The chemical problem on this face of the 16S rRNA processing protein RimM was one of mixed surfaces. Aromatic and aliphatic side chains lay among acids, amides and exposed backbone, and a nanobody had to cover them while making up for the water it displaced. All structures and binding effects described here were computed, and none was measured at the bench.

The target sequence: MAIFDDLRALYDNGWDASFDYKGQVCGIFPNSVYDIVVVLGDNKFKVSSFDELISLQIKGKTLLEIMSEVEVQYG

The starting nanobody: QVQLQESGGGLVQPGGSLRLSCAASGFTSSISSMSWVRQAPGEGREWVSSIMLYIGLAFYDDSVKGRFTIARDNVKNTLYLLMDSLKSDDTAVYYCTTKTMVRSTGKAVFVWGQGTQVTVSS

Computed backbone of the complex, before any changes:
């Protein structure tokens, strides 16, 4: 639940996040509440809502699951 | 307020190199990331590269990976984009941008420079 609240705050306020997941550089870059760029290693995603953001998956894991396994830096 | 000023653009031949600079001034102590974004005539803005300043993690669009390098000089508050192996498709106005906090709300707002033109012409 803490990661969900942090991601909601990032989305609502427009701040960035970054983290390392299994050696892959990852980041979340909101341009607006309708345009969020997510980089997960070599994969880039553009999503247009909070629901799309939390629904993103790579290799069967959601963004929330991935972020719960790592130390996330916001700001 | 944060102000950004780009420089270093110009005309180069394919395969050439340029170094873009972005000088940041004003209330820069709370800047946590900086980015390069480009726009070709008649097209939308395209994200090129970002750097997370405290940890030094750099991110690149696939179209520029291996050719462009983002870097920052923390002492001078200057962001660089080192562009090698330039192609005609890299022709665009390049903008430096960052996020700053609206103190009354805590929300992020973008600050943009005026842009610097890069033209790659055969």
């Amino acid at each position: 639940m803490a990661i969900f609240d942090d991601l909601r705050a990032l989305y609502d306020n427009g701040w960035d996040a970054s983290f390392d997941y299994k050696g892959q550089v990852c980041g979340i870059f909101p341009n607006s509440v309708y345009d969020i760029v997510v980089v997960l290693g070599d994969n880039k995603f553009k999503v247009s809502s909070f629901d799309e953001l939390i629904s993103l998956q790579i290799k069967g894991k959601t963004l929330l699951e991935i972020m719960s396994e790592v130390e996330v830096q916001y700001g | 307020q944060v102000q950004l000023q780009e420089s270093g653009g110009g005309l180069v031949q394919p395969g050439g190199s340029l170094r873009l600079s972005c000088a940041a001034s004003g209330f820069t102590s709370s800047i946590s990331s900086m980015s390069w974004v480009r726009q070709a005539p008649g097209e939308g803005r395209e994200w090129v590269s970002s750097i997370m300043l405290y940890i030094g993690l750099a991110f690149y669009d696939d179209s520029v990976k291996g050719r462009f390098t983002i870097a920052r000089d923390n002492v001078k508050n200057t962001l660089y984009l080192l562009m090698d192996s330039l192609k005609s498709d890299d022709t665009a106005v390049y903008y430096c941008t960052t996020k700053t906090m609206v103190r009354s709300t805590g929300k992020a707002v973008f600050v943009w420079g005026q842009g610097t033109q890069v033209t790659v012409s055969s």

Numbering runs sequentially along each chain and follows no antibody scheme. Each candidate was made from, and compared with, the incumbent, the best design up to that point.

The first candidate carried K99L in the binder's CDR3. The lysine formed a salt bridge with target D16 and hydrogen-bonded to the backbone of target G14 and P30. The variant was predicted to lose affinity, and it could not be placed reliably on the target. Leucine has neither a charge nor a side-chain donor, so it probably left those partners unsatisfied.

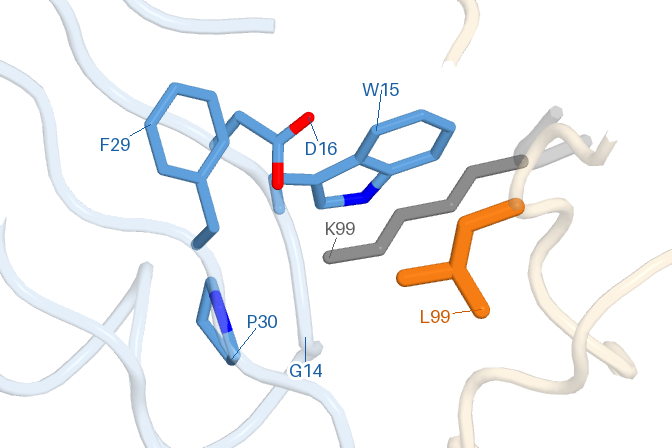
K99L laid onto the earlier pose, with the old side chain gray, the new one orange and target G14, D16 and P30 among the blue residues. Throughout, dashed lines are the polar contacts of just the one model drawn; some don't hold up in repeat predictions, and the text doesn't count them.

K99N replaced the same lysine, the partner of target D16, with a small amide. According to the prediction, it made the binder worse at holding the target. No trustworthy pose emerged. Polarity alone seemed insufficient, presumably because asparagine lacks both the reach and the charge of lysine.

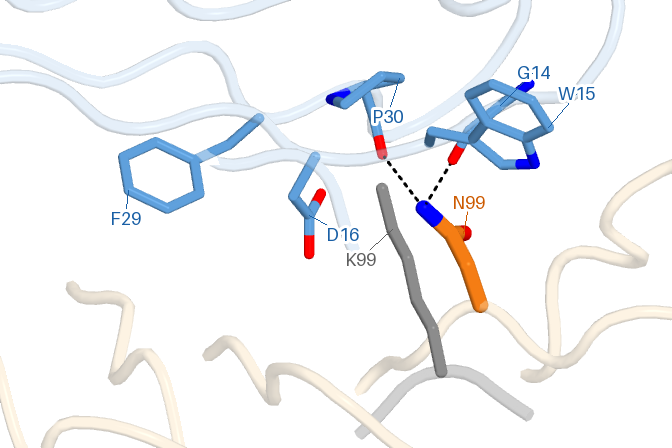
K99N near target G14, D16 and P30.

S33R changed a CDR1 serine that hydrogen-bonded to target D16. The mutation appeared inconsequential for predicted binding and was not kept. Arginine made a salt bridge with D16 and lay against target F29, while binder A108 lost touch with target W15. The cost of desolvating and ordering a long side chain may have cancelled the gain.

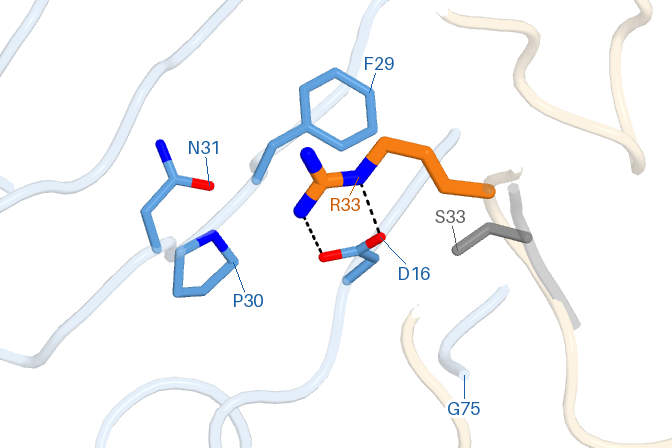
S33R with target D16, F29 and their neighbors.

L57F, in CDR2, replaced a leucine that rested on target V25. Predicted binding moved upward, and this candidate became the incumbent. Phenylalanine kept V25 and extended to target F19 and D20, so the broad, flat ring probably covered these strands more fully than leucine could.

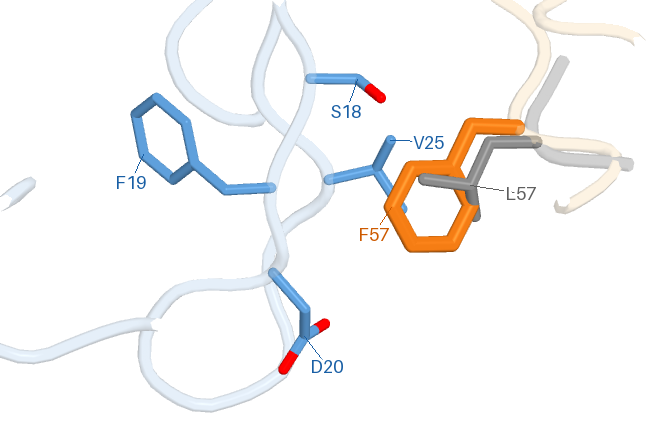
L57F beside target F19, D20 and V25.

M52I altered a CDR2 methionine lying across target D16 and S18. The variant lost computed affinity. Isoleucine touched target F29 instead, and binder S50, I55 and F57 lost their contacts with target F29, Q73 and F19, respectively. Branching near the backbone may have unsettled a loop that accommodated the flexible methionine.

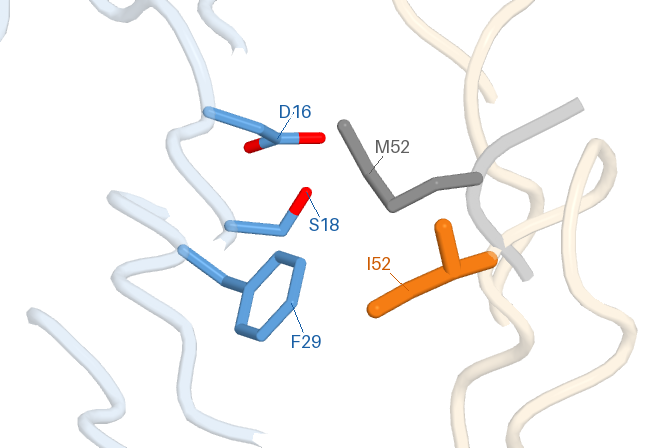
M52I among target D16, S18 and F29.

F59Y added a hydroxyl to the CDR2 ring that sat on target V25, C26, G27, F29 and V39. The prediction had this binder holding the target less well. Tyrosine touched only target V37 and V39, and the neighboring CDR2 contacts were reshuffled. The hydroxyl was probably hard to bury in this nonpolar patch and pushed the ring aside.

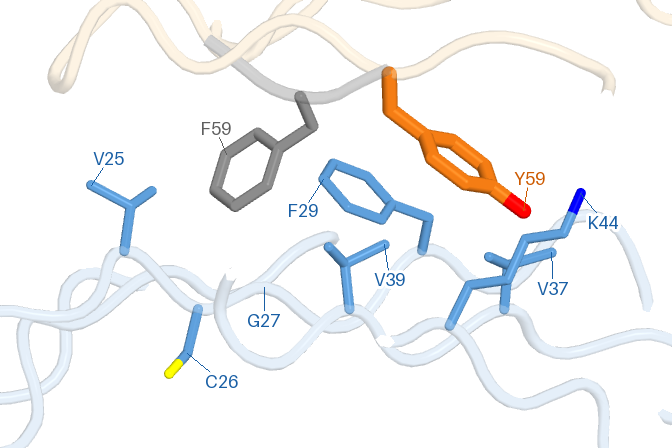
F59Y with target V25, G27, F29, V37 and V39.

F59I put a branched aliphatic group in place of that ring over target G27 and its neighbors. It appeared detrimental to modelled binding, and the pose was uncertain. A glycine in a strand leaves a shallow hollow, which a flat ring likely filled better than isoleucine did.

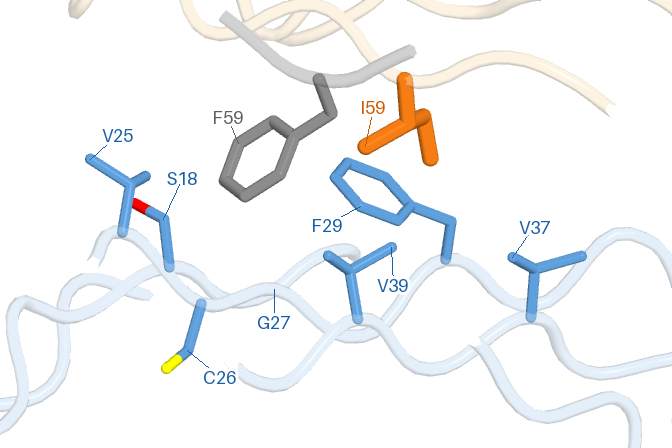
F59I near target V25, G27, F29 and V39.

S33N offered an amide in place of the hydroxyl that bonded to target D16. Predicted binding stayed about level, and the incumbent stood. Asparagine preserved the hydrogen bond and leaned on D16, while binder S32 stopped packing against target G75. The position seemed tolerant of different polar partners for the acid.

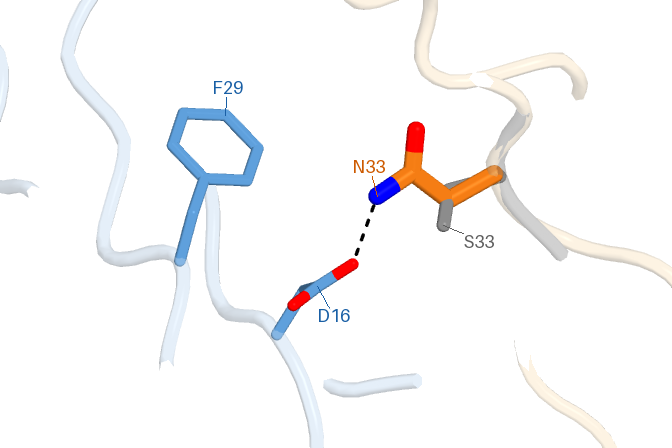
S33N beside target D16 and F29.

S50G removed a small CDR2 side chain that touched target F29. The variant was expected to lose affinity. Glycine made no lasting contact, and binder I55 came away from target Q73. Empty space beside F29, a looser backbone, or both could account for this.

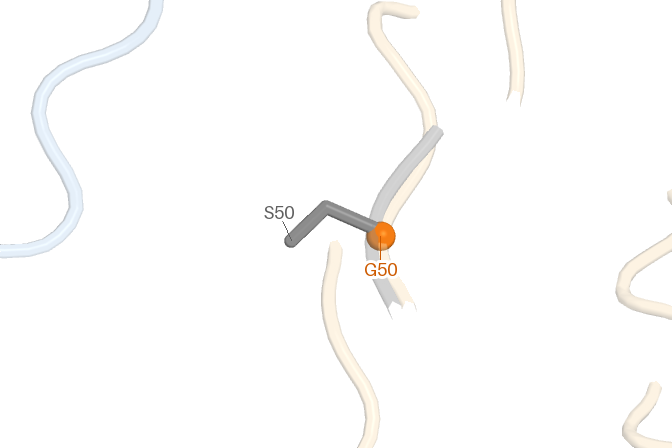
S50G, with the old binder laid onto the new pose.

F59L and T100V came together. Binder F59 covered the patch around target G27, whereas T100, in CDR3, only grazed target W15. By the prediction, the pair weakened the binder's hold, and no dependable pose was found. Loss of the ring would fit the other results at position 59, although the two mutations were not separated.

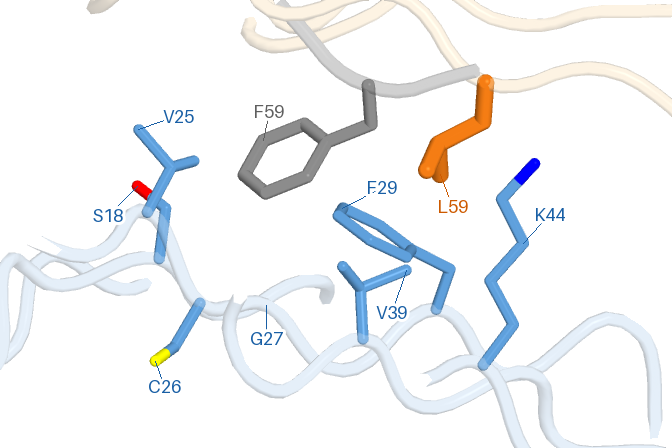
F59L with target V25, G27, F29 and V39.

K99E was paired with A108V, both in CDR3. The lysine served target D16, while the alanine nestled against target G14 and W15 and shared a main-chain hydrogen bond with target N13. The combination appeared severely detrimental to predicted binding and left the pose unresolved. Glutamate would plausibly repel D16 and valine could crowd the target loop, but their shares of the damage were unknown.

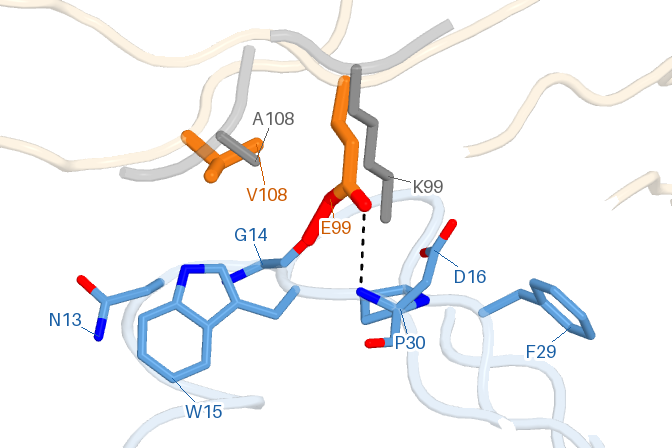
K99E and A108V near target N13, G14, W15 and D16.

A108L, on its own, enlarged the alanine that lay against target N13, G14 and W15. Computed binding fell steeply, and the complex could not be modelled with confidence. With the two backbones close enough to hydrogen-bond, there was probably no room for leucine.

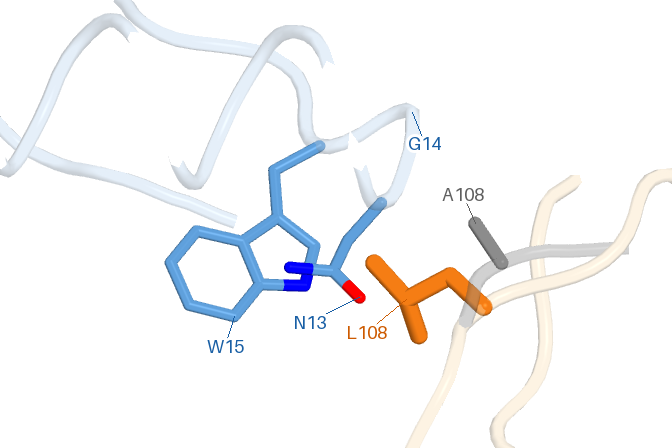
A108L beside target N13, G14 and W15.

A108F put an aromatic ring where the same methyl group met target G14 and W15. The variant suffered a large loss of predicted affinity, again without a credible pose. Any opportunity to stack on the tryptophan was apparently outweighed by bulk.

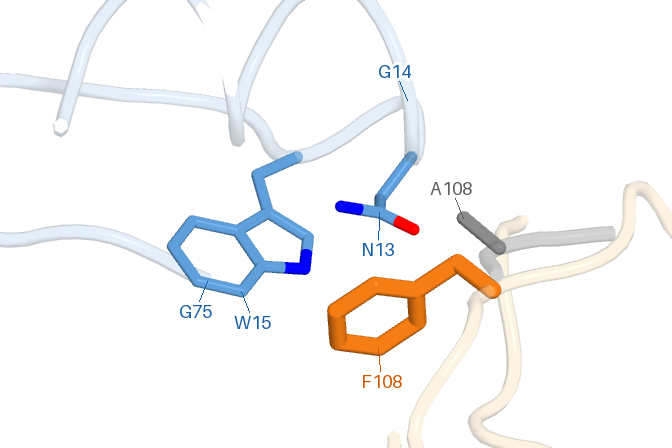
A108F with target N13, G14, W15 and G75.

M101P replaced a CDR3 methionine that leaned on target W15. According to the prediction, it made the binder better at holding the target, and it joined F57 in the incumbent. Proline kept the W15 contact, and binder K99 now reached that tryptophan too. Proline rings sit well on aromatic faces, and the restricted backbone may also have steadied the loop.

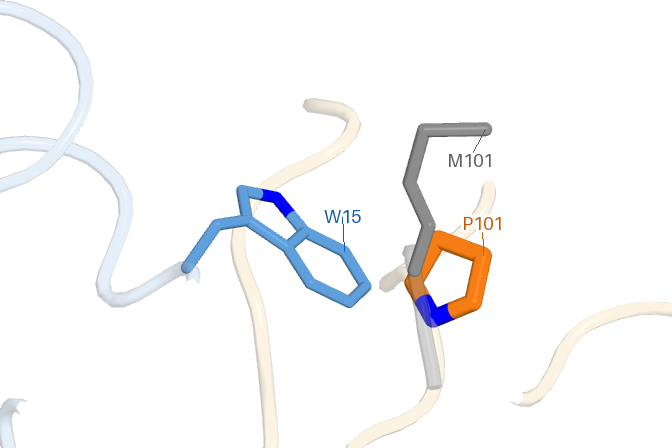
M101P next to target W15.

T100Y and A108V changed the threonine that brushed target W15 and the alanine tucked against target N13, G14 and W15. Together they appeared highly detrimental to computed binding. Tyrosine found no stable partner. Valine retained the N13 hydrogen bond and the G14 contact, but binder positions 99, 101 and 108 all lost W15. Extra bulk at 108 may have pried CDR3 off the tryptophan, consistent with the single mutations there, though the tyrosine could have contributed.

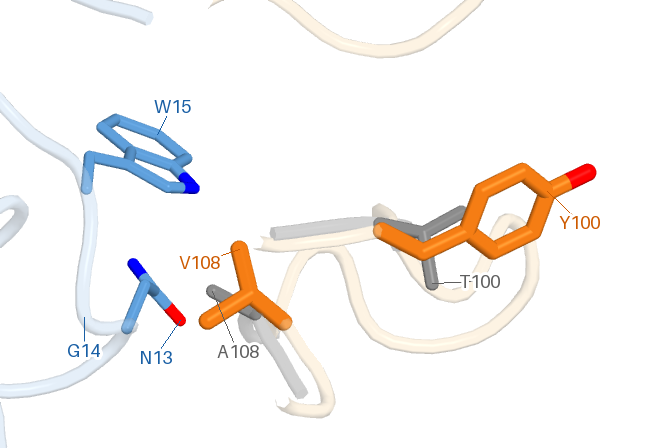
T100Y and A108V near target N13, G14 and W15.

A58S and F110W altered a CDR2 alanine that skimmed target V25 and a CDR3 phenylalanine resting on target N31. The predicted direction for binding was downward. Serine made no persistent contact, while tryptophan stayed on N31 and added a hydrogen bond to its backbone. These contacts did not explain the decline, and neither mutation was tested alone.

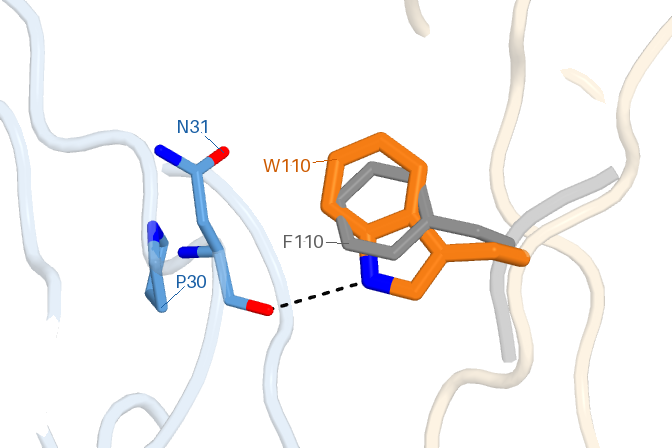
F110W beside target P30 and N31.

F110Y added only a hydroxyl to the ring on target N31. The variant was predicted to lose a great deal of affinity. Yet tyrosine kept the packing and hydrogen-bonded to both N31 and the backbone of target P30, so the contacts gave no clear cause. Perhaps the new bonds failed to repay the cost of stripping water from the polar groups.

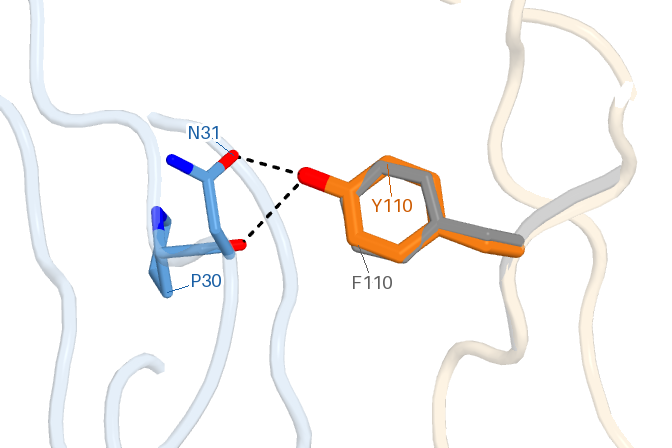
F110Y with target P30 and N31.

S50W and I55N arrived together in CDR2, where the serine touched target F29 and the isoleucine now made only glancing contact with target S18 and Q73. The prediction had the binder holding the target far better, and both mutations entered the incumbent. Tryptophan spanned target F29 and V37, and asparagine hydrogen-bonded to S18. Binder W47, M52 and Y54 also gained contacts with target N31, F29 and Q73, respectively. Fuller hydrophobic coverage and a better polar match could each have helped, so the credit belonged to the pair.

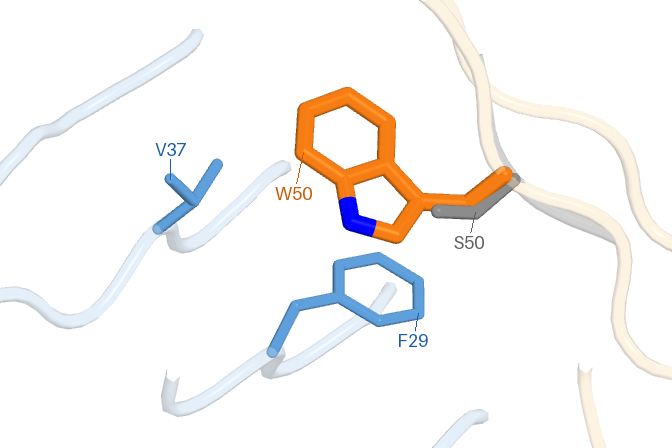
S50W near target F29 and V37.

W50S and P101M restored the starting residues in place of the tryptophan on target F29 and V37 and the proline on target W15. The double reversion appeared strongly detrimental to predicted binding. Serine reached only F29 and methionine still touched W15, but binder W47 lost target N31 and binder K99 lost W15. The retained N55 evidently could not make up for losing the large ring and the proline together.

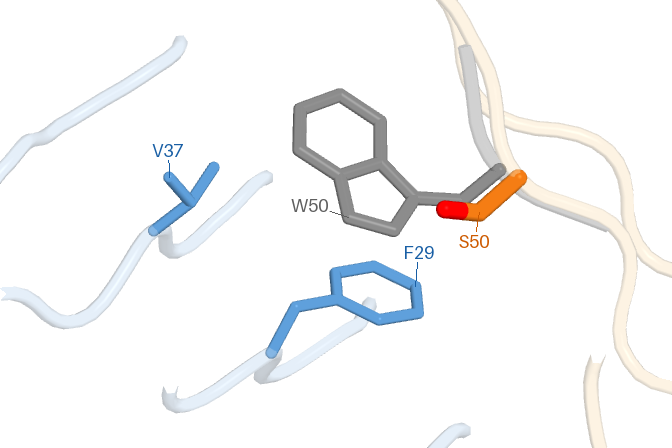
W50S beside target F29 and V37.

The best design overall therefore carried S50W, I55N, L57F and M101P. It was predicted to bind far better than the start, with a confidently modelled interface.

Its sequence: QVQLQESGGGLVQPGGSLRLSCAASGFTSSISSMSWVRQAPGEGREWVSWIMLYNGFAFYDDSVKGRFTIARDNVKNTLYLLMDSLKSDDTAVYYCTTKTPVRSTGKAVFVWGQGTQVTVSS

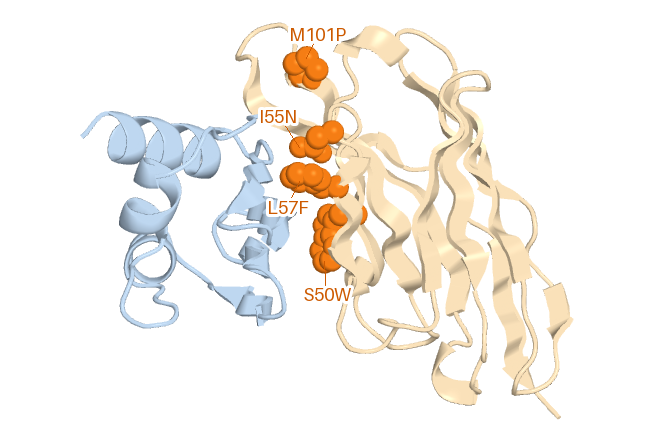
The whole final complex, with the target pale blue, the binder pale orange and the side chains that differ from the start as orange spheres.

Over the target's strands, the predictions favored an aromatic CDR2. That meant F59 on the patch around target G27, F57 across target F19, D20 and V25, and W50 on target F29 and V37, the last supported only in company with N55, which bonded to target S18. Flexible methionine suited binder position 52 better than isoleucine. Against the target's stretch from N13 to D16, they favored a close-fitting CDR3, with a long, positive lysine at 99, proline at 101 and a small alanine at 108, while plain phenylalanine at 110 covered target N31. Binder position 33 accepted each polar residue tried.

The predictions argued against bulk at binder position 108, loss of the positive charge at 99, glycine at 50, an aliphatic residue at 59, and a hydroxyl on the ring at either 59 or 110. An added hydrogen bond or salt bridge was no assurance of better predicted binding. The favored designs extended their packing while leaving the lysine's network and the backbone pairing intact.